# Shaping a nanobody against a MarR family repressor

The target is the MarR family 2-MHQ and catechol resistance regulon transcriptional repressor. The site is mostly helical and mixes aromatic and aliphatic side chains with lysines and glutamates.

Target sequence: MRSEETQAETTGGEKITAAKLWLVLARASASVGTFIERSMGLKGFCLTDFMILEALLHKGPMTISAIGEKVLLASASMTSAIDRLEERKLVHRSLSAEDRRVRLVDLTCDGRRFIEDLFAQHVDDLENISTGISQEERKVLYVALKKIGFAAQAATPPLPGHGGKVT

The binder is a 120-residue nanobody that starts as: DVQLVESGGGLVQAGGSLRLSCAASGFTFRDFEEYWGRQAPGKGREWVSDILIDTNSTYYASSVKGRFTISRDNAKNTLYLQMNNLKPEDTALYYCVKDLGLYPGSLDVWGQGTQVTVSS

Backbone model:
């Protein structure tokens, strides 16, 4: 009887509430996330492995802790992941020439070639599950998701900070 | 390492025009999109316009569509924003972003921004 009555009176104008949109977005994100993890698992990698290799590809050699910051992973989990990638000869560790207490991680030549190929295959995998979404639908979705994402950022209260106030 | 430097901001009267530039230096393996955002004083960040590198498709926020034009010069590795018919509500720090990775994280590269001030 409230706003629902007004909106329900339009033919083909059924209301899709923000809450319903959020539910569908969250379900789609979870399903695509599962697809990504399994697709990489069939190739012998997890998403974390991909993110580590991608970070090294874009940023070059860096410490384990710096990689962890880029991929938002705790240092202990990072060591284990780097060990797996090194065992596969995709990365290597070395001591920094400037400070021998510092260990740097970098892609091997094989590792660089591997991540470039894996990146291309992963893009193709995403396209394969998206064939049912027309270019017109993709354009509408792209703009809508940008709007929602930026609106959420703008509405999120800042973390408590040092704005010169004492509480 | 990729670095982004914006330029072209300044003070302009309402109805005027400015052209912003974002010069990129360094090598990237792949870019998916480049975009302009803005942040007015005391407000959150707002998406303005982007361009998809692979297709050259362009997209605009409704507040700027028809007035702003995004473009790219691949030879100079420079992103542009032509801003026409400027309004006081366009006053903000304008910044460019390159998305380097497929997944959320700290792989995006941000410029420091260039100030645009539109007087009434």
């Amino acid at each position: 009887m409230r706003s629902e009555e007004t909106q329900a009176e339009t033919t083909g104008g059924e209301k899709i509430t923000a809450a319903k949109l959020w539910l569908v977005l969250a379900r789609a994100s979870a399903s695509v996330g599962t697809f990504i993890e399994r697709s990489m698992g069939l190739k012998g990698f997890c998403l974390t492995d991909f993110m580590i290799l991608e970070a090294l590809l874009h940023k070059g050699p860096m410490t384990i802790s710096a990689i962890g910051e880029k991929v938002l992973l705790a240092s202990a989990s990072m060591t284990s992941a780097i060990d797996r990638l090194e065992e596969r000869k995709l990365v290597h560790r070395s001591l920094s020439a400037e400070d021998r207490r510092v260990r740097l991680v970098d892609l091997t030549c094989d590792g660089r070639r591997f991540i470039e190929d894996l990146f291309a295959q992963h893009v193709d995998d995403l396209e394969n599950i998206s064939t049912g979404i027309s270019q017109e639908e993709r354009k509408v979705l792209y703009v809508a998701l940008k709007k929602i994402g930026f609106a959420a950022q703008a509405a999120t209260p800042p973390l408590p900070g040092h704005g010169g106030k004492v509480t | 390492d990729v670095q982004l430097v914006e330029s072209g901001g300044g003070l302009v009267q309402a109805g005027g025009s400015l052209r912003l530039s974002c010069a990129a230096s360094g090598f990237t393996f792949r870019d998916f999109e480049e975009y302009w955002g803005r942040q007015a004083p005391g407000k959150g960040r707002e998406w303005v316009s982007d361009i998809l590198i692979d297709t050259n498709s362009t997209y605009y926020a409704s507040s700027v569509k028809g007035r702003f034009t995004i473009s790219r010069d691949n030879a100079k590795n420079t992103l542009y924003l032509q801003m026409n018919n400027l309004k006081p509500e366009d006053t903000a720090l304008y910044y460019c972003v390159k998305d380097l990775g497929l997944y959320p994280g700290s792989l995006d590269v941000w410029g420091q921004g260039t100030q645009v001030t539109v007087s009434s």

All structures and binding outcomes here come from evaluating computed interfaces, and none is measured. Numbering is sequential along each chain, not by an antibody scheme, and residues are the binder's unless marked as the target's. Each variant is built on the current lead, initially the starting design, and compared with it.

## CDR1 and the far end of CDR3

Q: F29 rests against target L57, H58, E116 and F119. E33 hydrogen-bonds to target Y142 and forms a salt bridge with target K146, while P104 grazes target M51. Would F29Y+E33A+P104A likely compromise the binder's hold?

A: Unlikely; the hold is predicted to tighten, and this becomes the current lead. Y29 keeps target L57 and H58, while both alanines make only glancing contact. The contacts do not explain the gain, though removing proline may relax the CDR3 backbone.

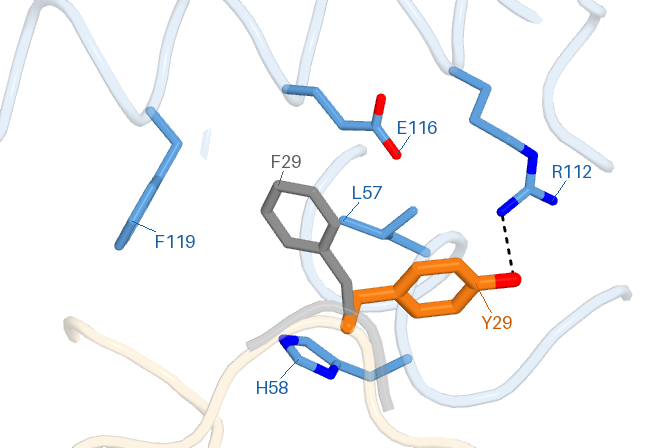
F29Y, with the old side chain in gray, the new in orange, and target L57, H58, R112, E116 and F119 in blue. The close-ups each come from a single predicted structure, whose polar contacts are dashed; some don't hold up in repeat predictions, and the text doesn't count them.

Q: R30 now forms a salt bridge with target E54 and touches target H58 and F119. L107 lies against target E54, A55, K59 and K70. Does R30N+L107Q disrupt association?

A: Yes, predicted association suffers, so the lead stays. N30 only brushes target H58, Q107 keeps just the two lysines, and L100 loses its backbone bond to target H58. Losing either the charge pair or leucine's packing could be responsible.

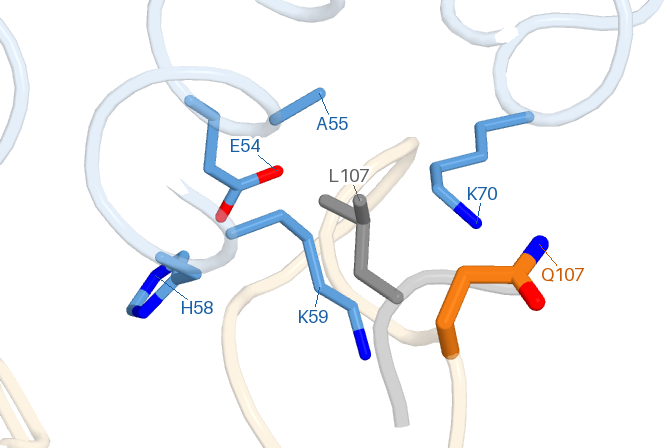
L107Q beside target E54, A55, H58, K59 and K70.

Q: D31 has no stable partner, L52 in CDR2 leans on target Y142, and S106 hydrogen-bonds to the backbone of target K70. Is D31S+L52I+S106G an improvement or a regression?

A: Neither; it is predicted to perform on par and is not kept. I52 still meets target Y142, and G106 bonds to target K70 through its backbone, so the replacements seem to do similar jobs.

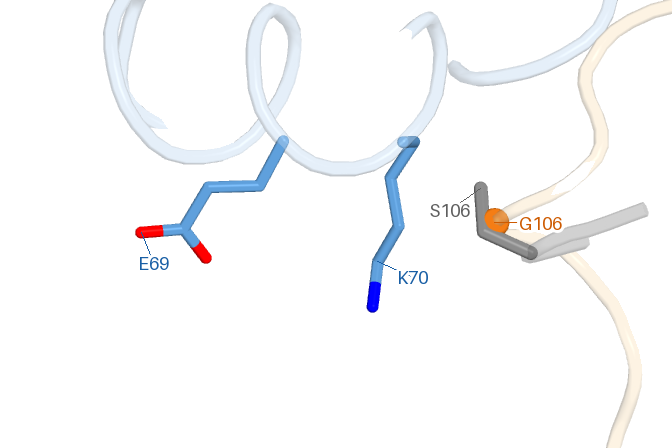
S106G beside target E69 and K70.

Q: Neither N56 in CDR2 nor D99 in CDR3 touches the target consistently. How does N56G+D99E fare against the current lead?

A: It fares better in the prediction, and both edits carry forward. E99 forms a salt bridge with target K146. Glutamate's extra methylene plausibly brings the charge within reach, although N56G may also contribute.

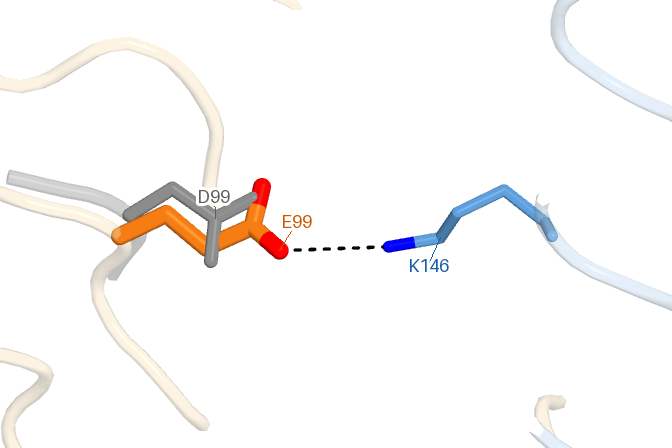
D99E with target K146.

Q: A104 skims target M51 and K70, while S106 rests on that lysine and bonds to its backbone. Is A104P+S106G likely to make the binder stickier?

A: No, it is predicted to be far less sticky and is dropped. P104 grazes target M51 and G106 bonds to target K70. Farther away, framework W47 loses target V143 and K146, and D50 stops packing against target Y142. Since S106G was tolerated earlier, proline's rigid ring is the likelier cause, perhaps by shifting how the binder sits.

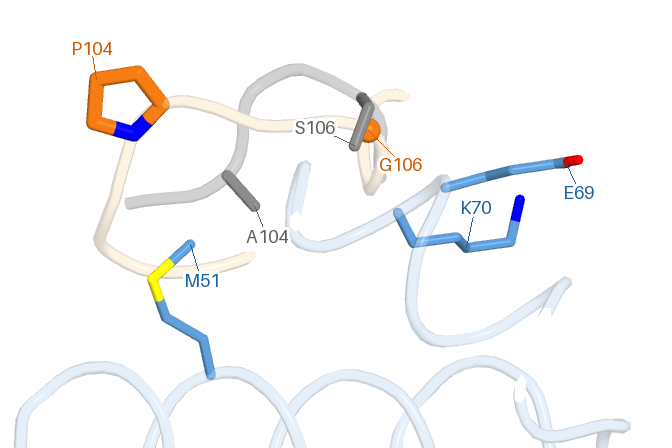
A104P+S106G near target M51, E69 and K70.

## Around target F50, F119 and H122

Q: F32 in CDR1 sits against target F119, and I53 in CDR2 has no lasting contact. Would F32L+I53V likely compromise the hold?

A: Unlikely; the modelled hold tightens, giving a new lead. L32 still meets target F119, so that contact needs no aromatic ring, and V53 gains no partner. The unchanged contacts leave the gain unexplained.

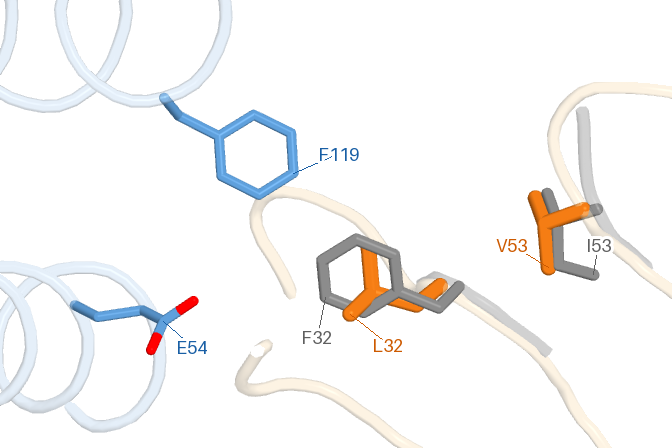
F32L+I53V with target E54 and F119.

Q: L32 touches target F119. In CDR3, L102 nestles against target F50 and F119 and bonds through its backbone to target E54, while V109 brushes target K59. Does L32I+L102T+V109A disrupt association?

A: Yes, computed association weakens, and the lead stands. I32 and A109 have no stable contacts, and T102 only grazes target E54. Threonine is probably too short and polar for this aromatic patch, and isoleucine's branching may suit position 32 poorly.

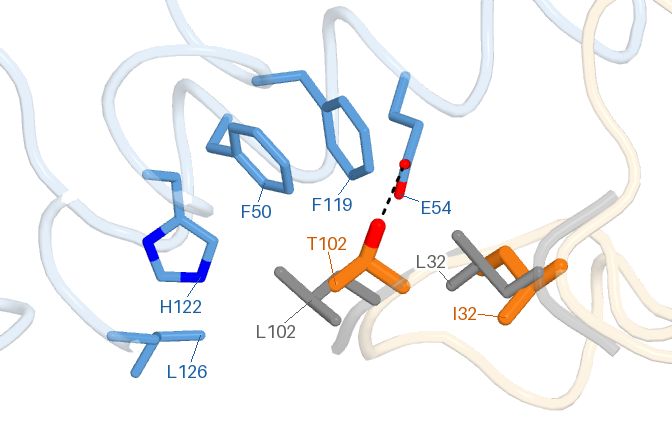
L32I+L102T among target F50, E54, F119, H122 and L126.

Q: G101 lightly touches target E54. Y103 fits among target I36, L47, F50, M51 and H122, hydrogen-bonding to that histidine. Is G101R+Y103F an improvement or a regression?

A: A large predicted regression, and it is discarded. The modelled binder has no reliable placement, so new contacts cannot be read. Phenylalanine lacks tyrosine's hydroxyl, and arginine adds bulk and charge at a flexible glycine; either might unsettle the loop.

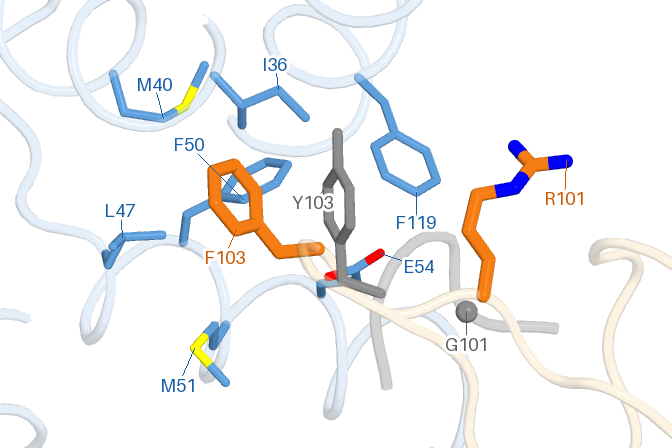
G101R+Y103F with target I36, M40, L47, F50, M51, E54 and F119.

Q: L100 lies against target H58 and makes a backbone hydrogen bond to it, while G101 skims target E54. How does L100Y+G101W fare?

A: It is predicted to fare worse and is not kept. W101 reaches target F50, F119, H122 and L126, but Y100 touches target H58 without the bond. L102 also loses target F119 and its backbone bond to target E54. The new packing seems to come at the expense of the loop's existing fit.

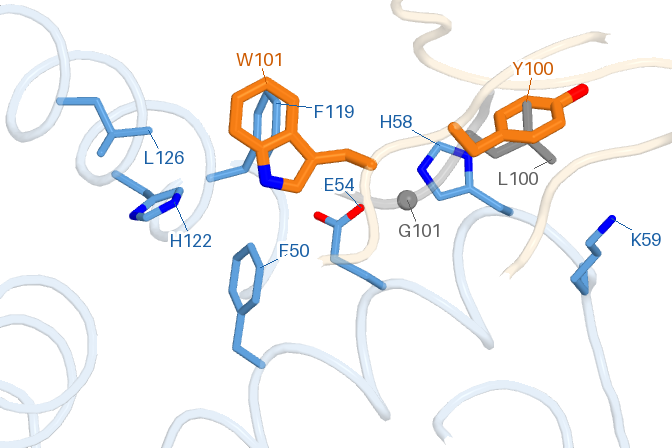
L100Y+G101W with target F50, H58, F119, H122 and L126.

Q: Y29 contacts target L57, H58 and E116, and Y103 occupies the pocket lined by target I36, L47, F50, M51 and H122. Is Y29F+Y103R likely to make the binder stickier?

A: No, it is expected to be much less sticky, so the lead is unchanged. F29 keeps its neighbors and adds target F119, but R103 retains only target M51, and L100 loses its bond to target H58. A charged side chain probably suits this largely nonpolar pocket poorly, though Y29F may share the blame.

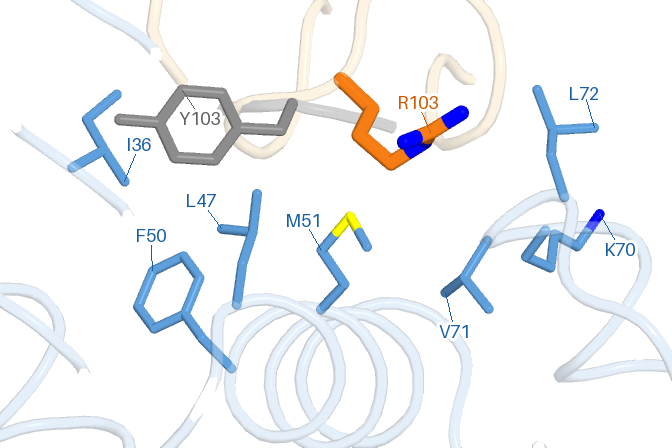
Y103R with target I36, L47, F50, M51, K70, V71 and L72.

## CDR2 and the loops along target E54 and H58

Q: D50 in CDR2 touches and hydrogen-bonds to target Y142 and forms a salt bridge with target K146. L100 rests on target H58 and bonds to it. Would D50Y+L100T likely compromise the hold?

A: Yes, the predicted hold weakens greatly, and the variant is dropped. Y50 lies against target K146 with neither polar link, and T100 keeps only the backbone bond. W47 also loses target K146, and Y59 loses target Y142. Replacing a small acid with a bulky ring plausibly disturbs this whole patch.

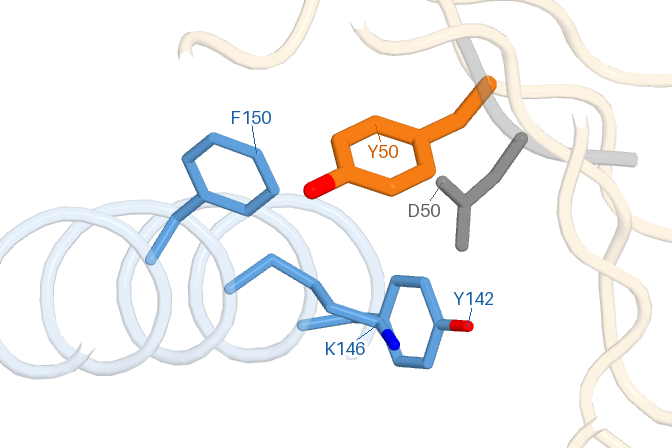
D50Y beside target Y142, K146 and F150.

Q: D31 in CDR1 and G105 in CDR3 both lack a regular partner on the target. Does D31S+G105W disrupt association?

A: No, association is predicted to improve, and this becomes the current lead. Neither new residue makes lasting contact. However, Y103 and A104 gain backbone bonds to target E54, and A104 settles against target M51, while L107 loses a backbone bond to target K59. D31S appeared in a neutral variant earlier, so W105 may be helping indirectly by shaping CDR3.

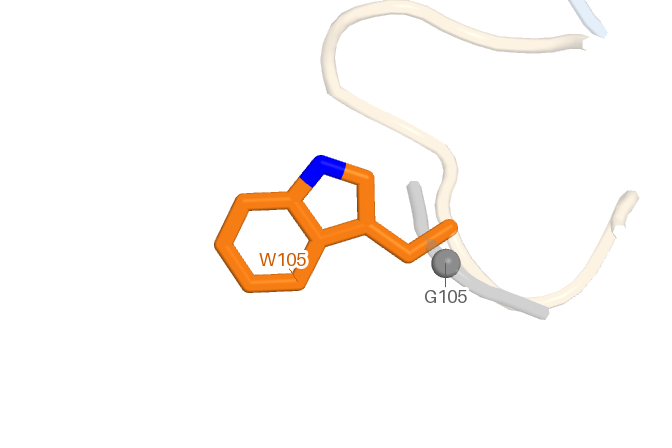
G105W, with no target residue near enough to draw.

Q: T28 in CDR1 has no stable contact, while L100 meets target H58 through packing and a backbone bond. Is T28L+L100S an improvement or a regression?

A: Neither; computed binding is about equal, and the lead stays. L28 finds no partner, and S100 preserves both interactions with target H58. This suggests that position 100 does not need a large hydrophobic side chain.

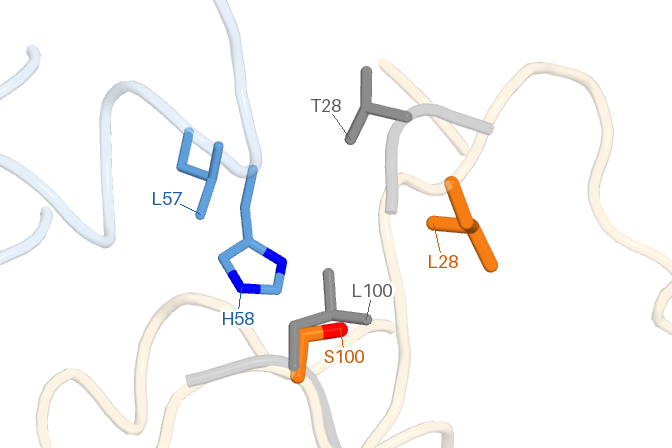
T28L+L100S with target L57 and H58.

Q: D50 hydrogen-bonds to target Y142 and pairs with target K146. L102 touches target F119 and bonds through its backbone to target E54. How does D50Y+L102V fare?

A: It fares far worse in the prediction and is set aside. V102 keeps leucine's contacts, whereas Y50 touches both partners without the hydrogen bond or salt bridge. L32 loses target F119, and W47 loses target V143 and K146. Both D50Y variants point to the acid's importance, although neither isolates it.

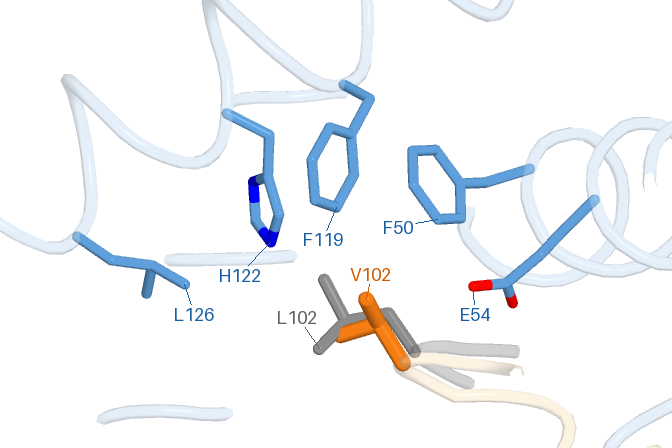
L102V among target F50, E54, F119, H122 and L126.

Q: Y29 lies against target L57, H58 and E116 and now hydrogen-bonds to that glutamate. G101 brushes target E54. Is Y29F+G101Y likely to make the binder stickier?

A: No, it is predicted to be far less sticky, and the lead holds. F29 retains only target H58. Y101 meets target E54 and H58, both of which L107 loses. The missing hydroxyl at 29 and crowding at 101 are both plausible causes.

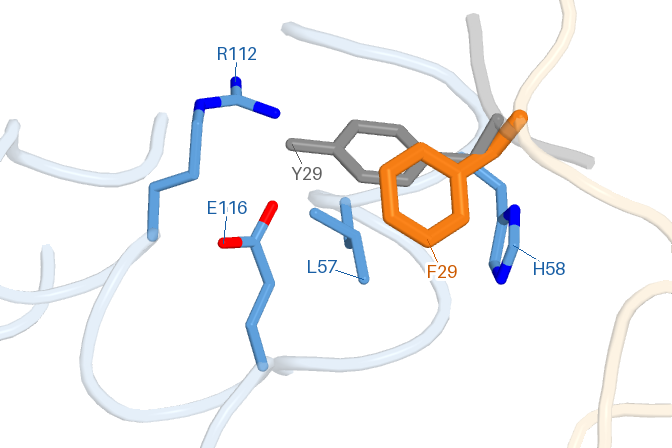
Y29F beside target L57, H58, R112 and E116.

Q: L52 leans on target Y142. A104 touches target M51 and bonds through its backbone to target E54. S106 contacts target K70 and L72, bonding to the lysine's backbone. Would L52I+A104P+S106G likely compromise the hold?

A: Yes, the modelled hold is much weaker, and the edits are not kept. I52 keeps its contact and P104 meets target M51 and V71, but G106 only skims target K59 and K70. Positions 103 and 104 both lose their bonds to target E54. Proline, which is rigid and lacks a backbone NH, is the main suspect, since the other edits were tolerated together earlier.

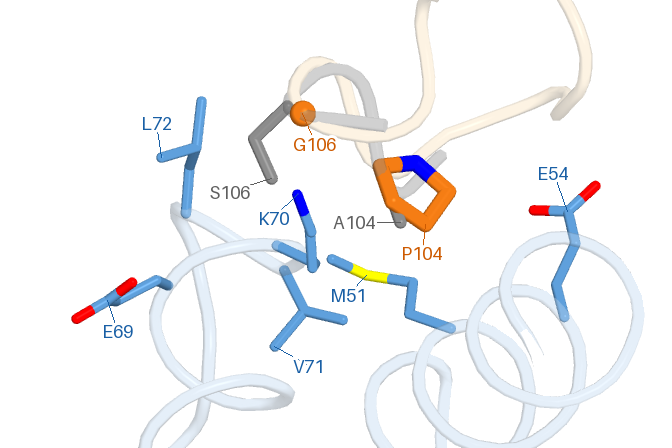
A104P+S106G with target M51, E54, E69, K70, V71 and L72.

## The whole interface

The best design carries F29Y+D31S+F32L+E33A+I53V+N56G+D99E+P104A+G105W. It is predicted to bind far better than the start, with a confidently modelled interface.

Its sequence is: DVQLVESGGGLVQAGGSLRLSCAASGFTYRSLAEYWGRQAPGKGREWVSDILVDTGSTYYASSVKGRFTISRDNAKNTLYLQMNNLKPEDTALYYCVKELGLYAWSLDVWGQGTQVTVSS

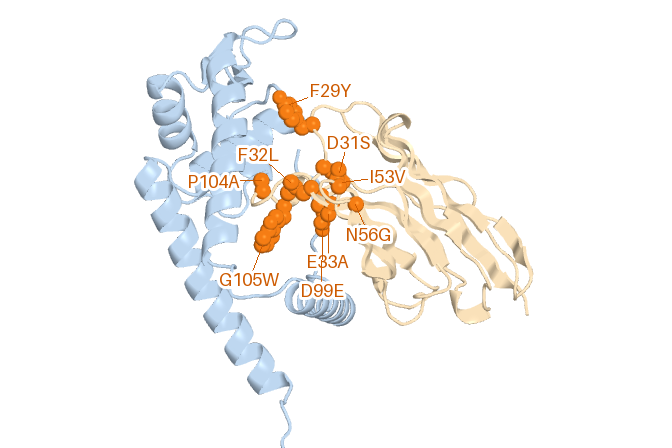
The final complex, with the target in pale blue, the binder in pale orange and side chains that differ from the start as orange spheres.

In CDR3, the predictions favor tyrosine at 103, filling the nonpolar pocket and bonding to target H122. They also favor leucines at 102 and 107, glycine at 101, alanine at 104, and a backbone free to bond to target E54 and H58. Position 100 accepts leucine or serine, and tryptophan at 105 may support the loop's shape.

Around target Y142 and K146, they favor a small acid at 50, with Y35, W47, L52 and Y59 packing along that stretch of the target. Glutamate at 99 may help, although its salt bridge is not among the final contacts. In CDR1, they favor tyrosine at 29 facing target E116 and leucine at 32 against target F119, with R30 best retained.

The predictions disfavor proline at 104, bulky residues at 101, tyrosine at 50, shorter branched residues at 102, and replacement of either Y29 or Y103. Because every variant combines edits, each of these single-position preferences remains an inference.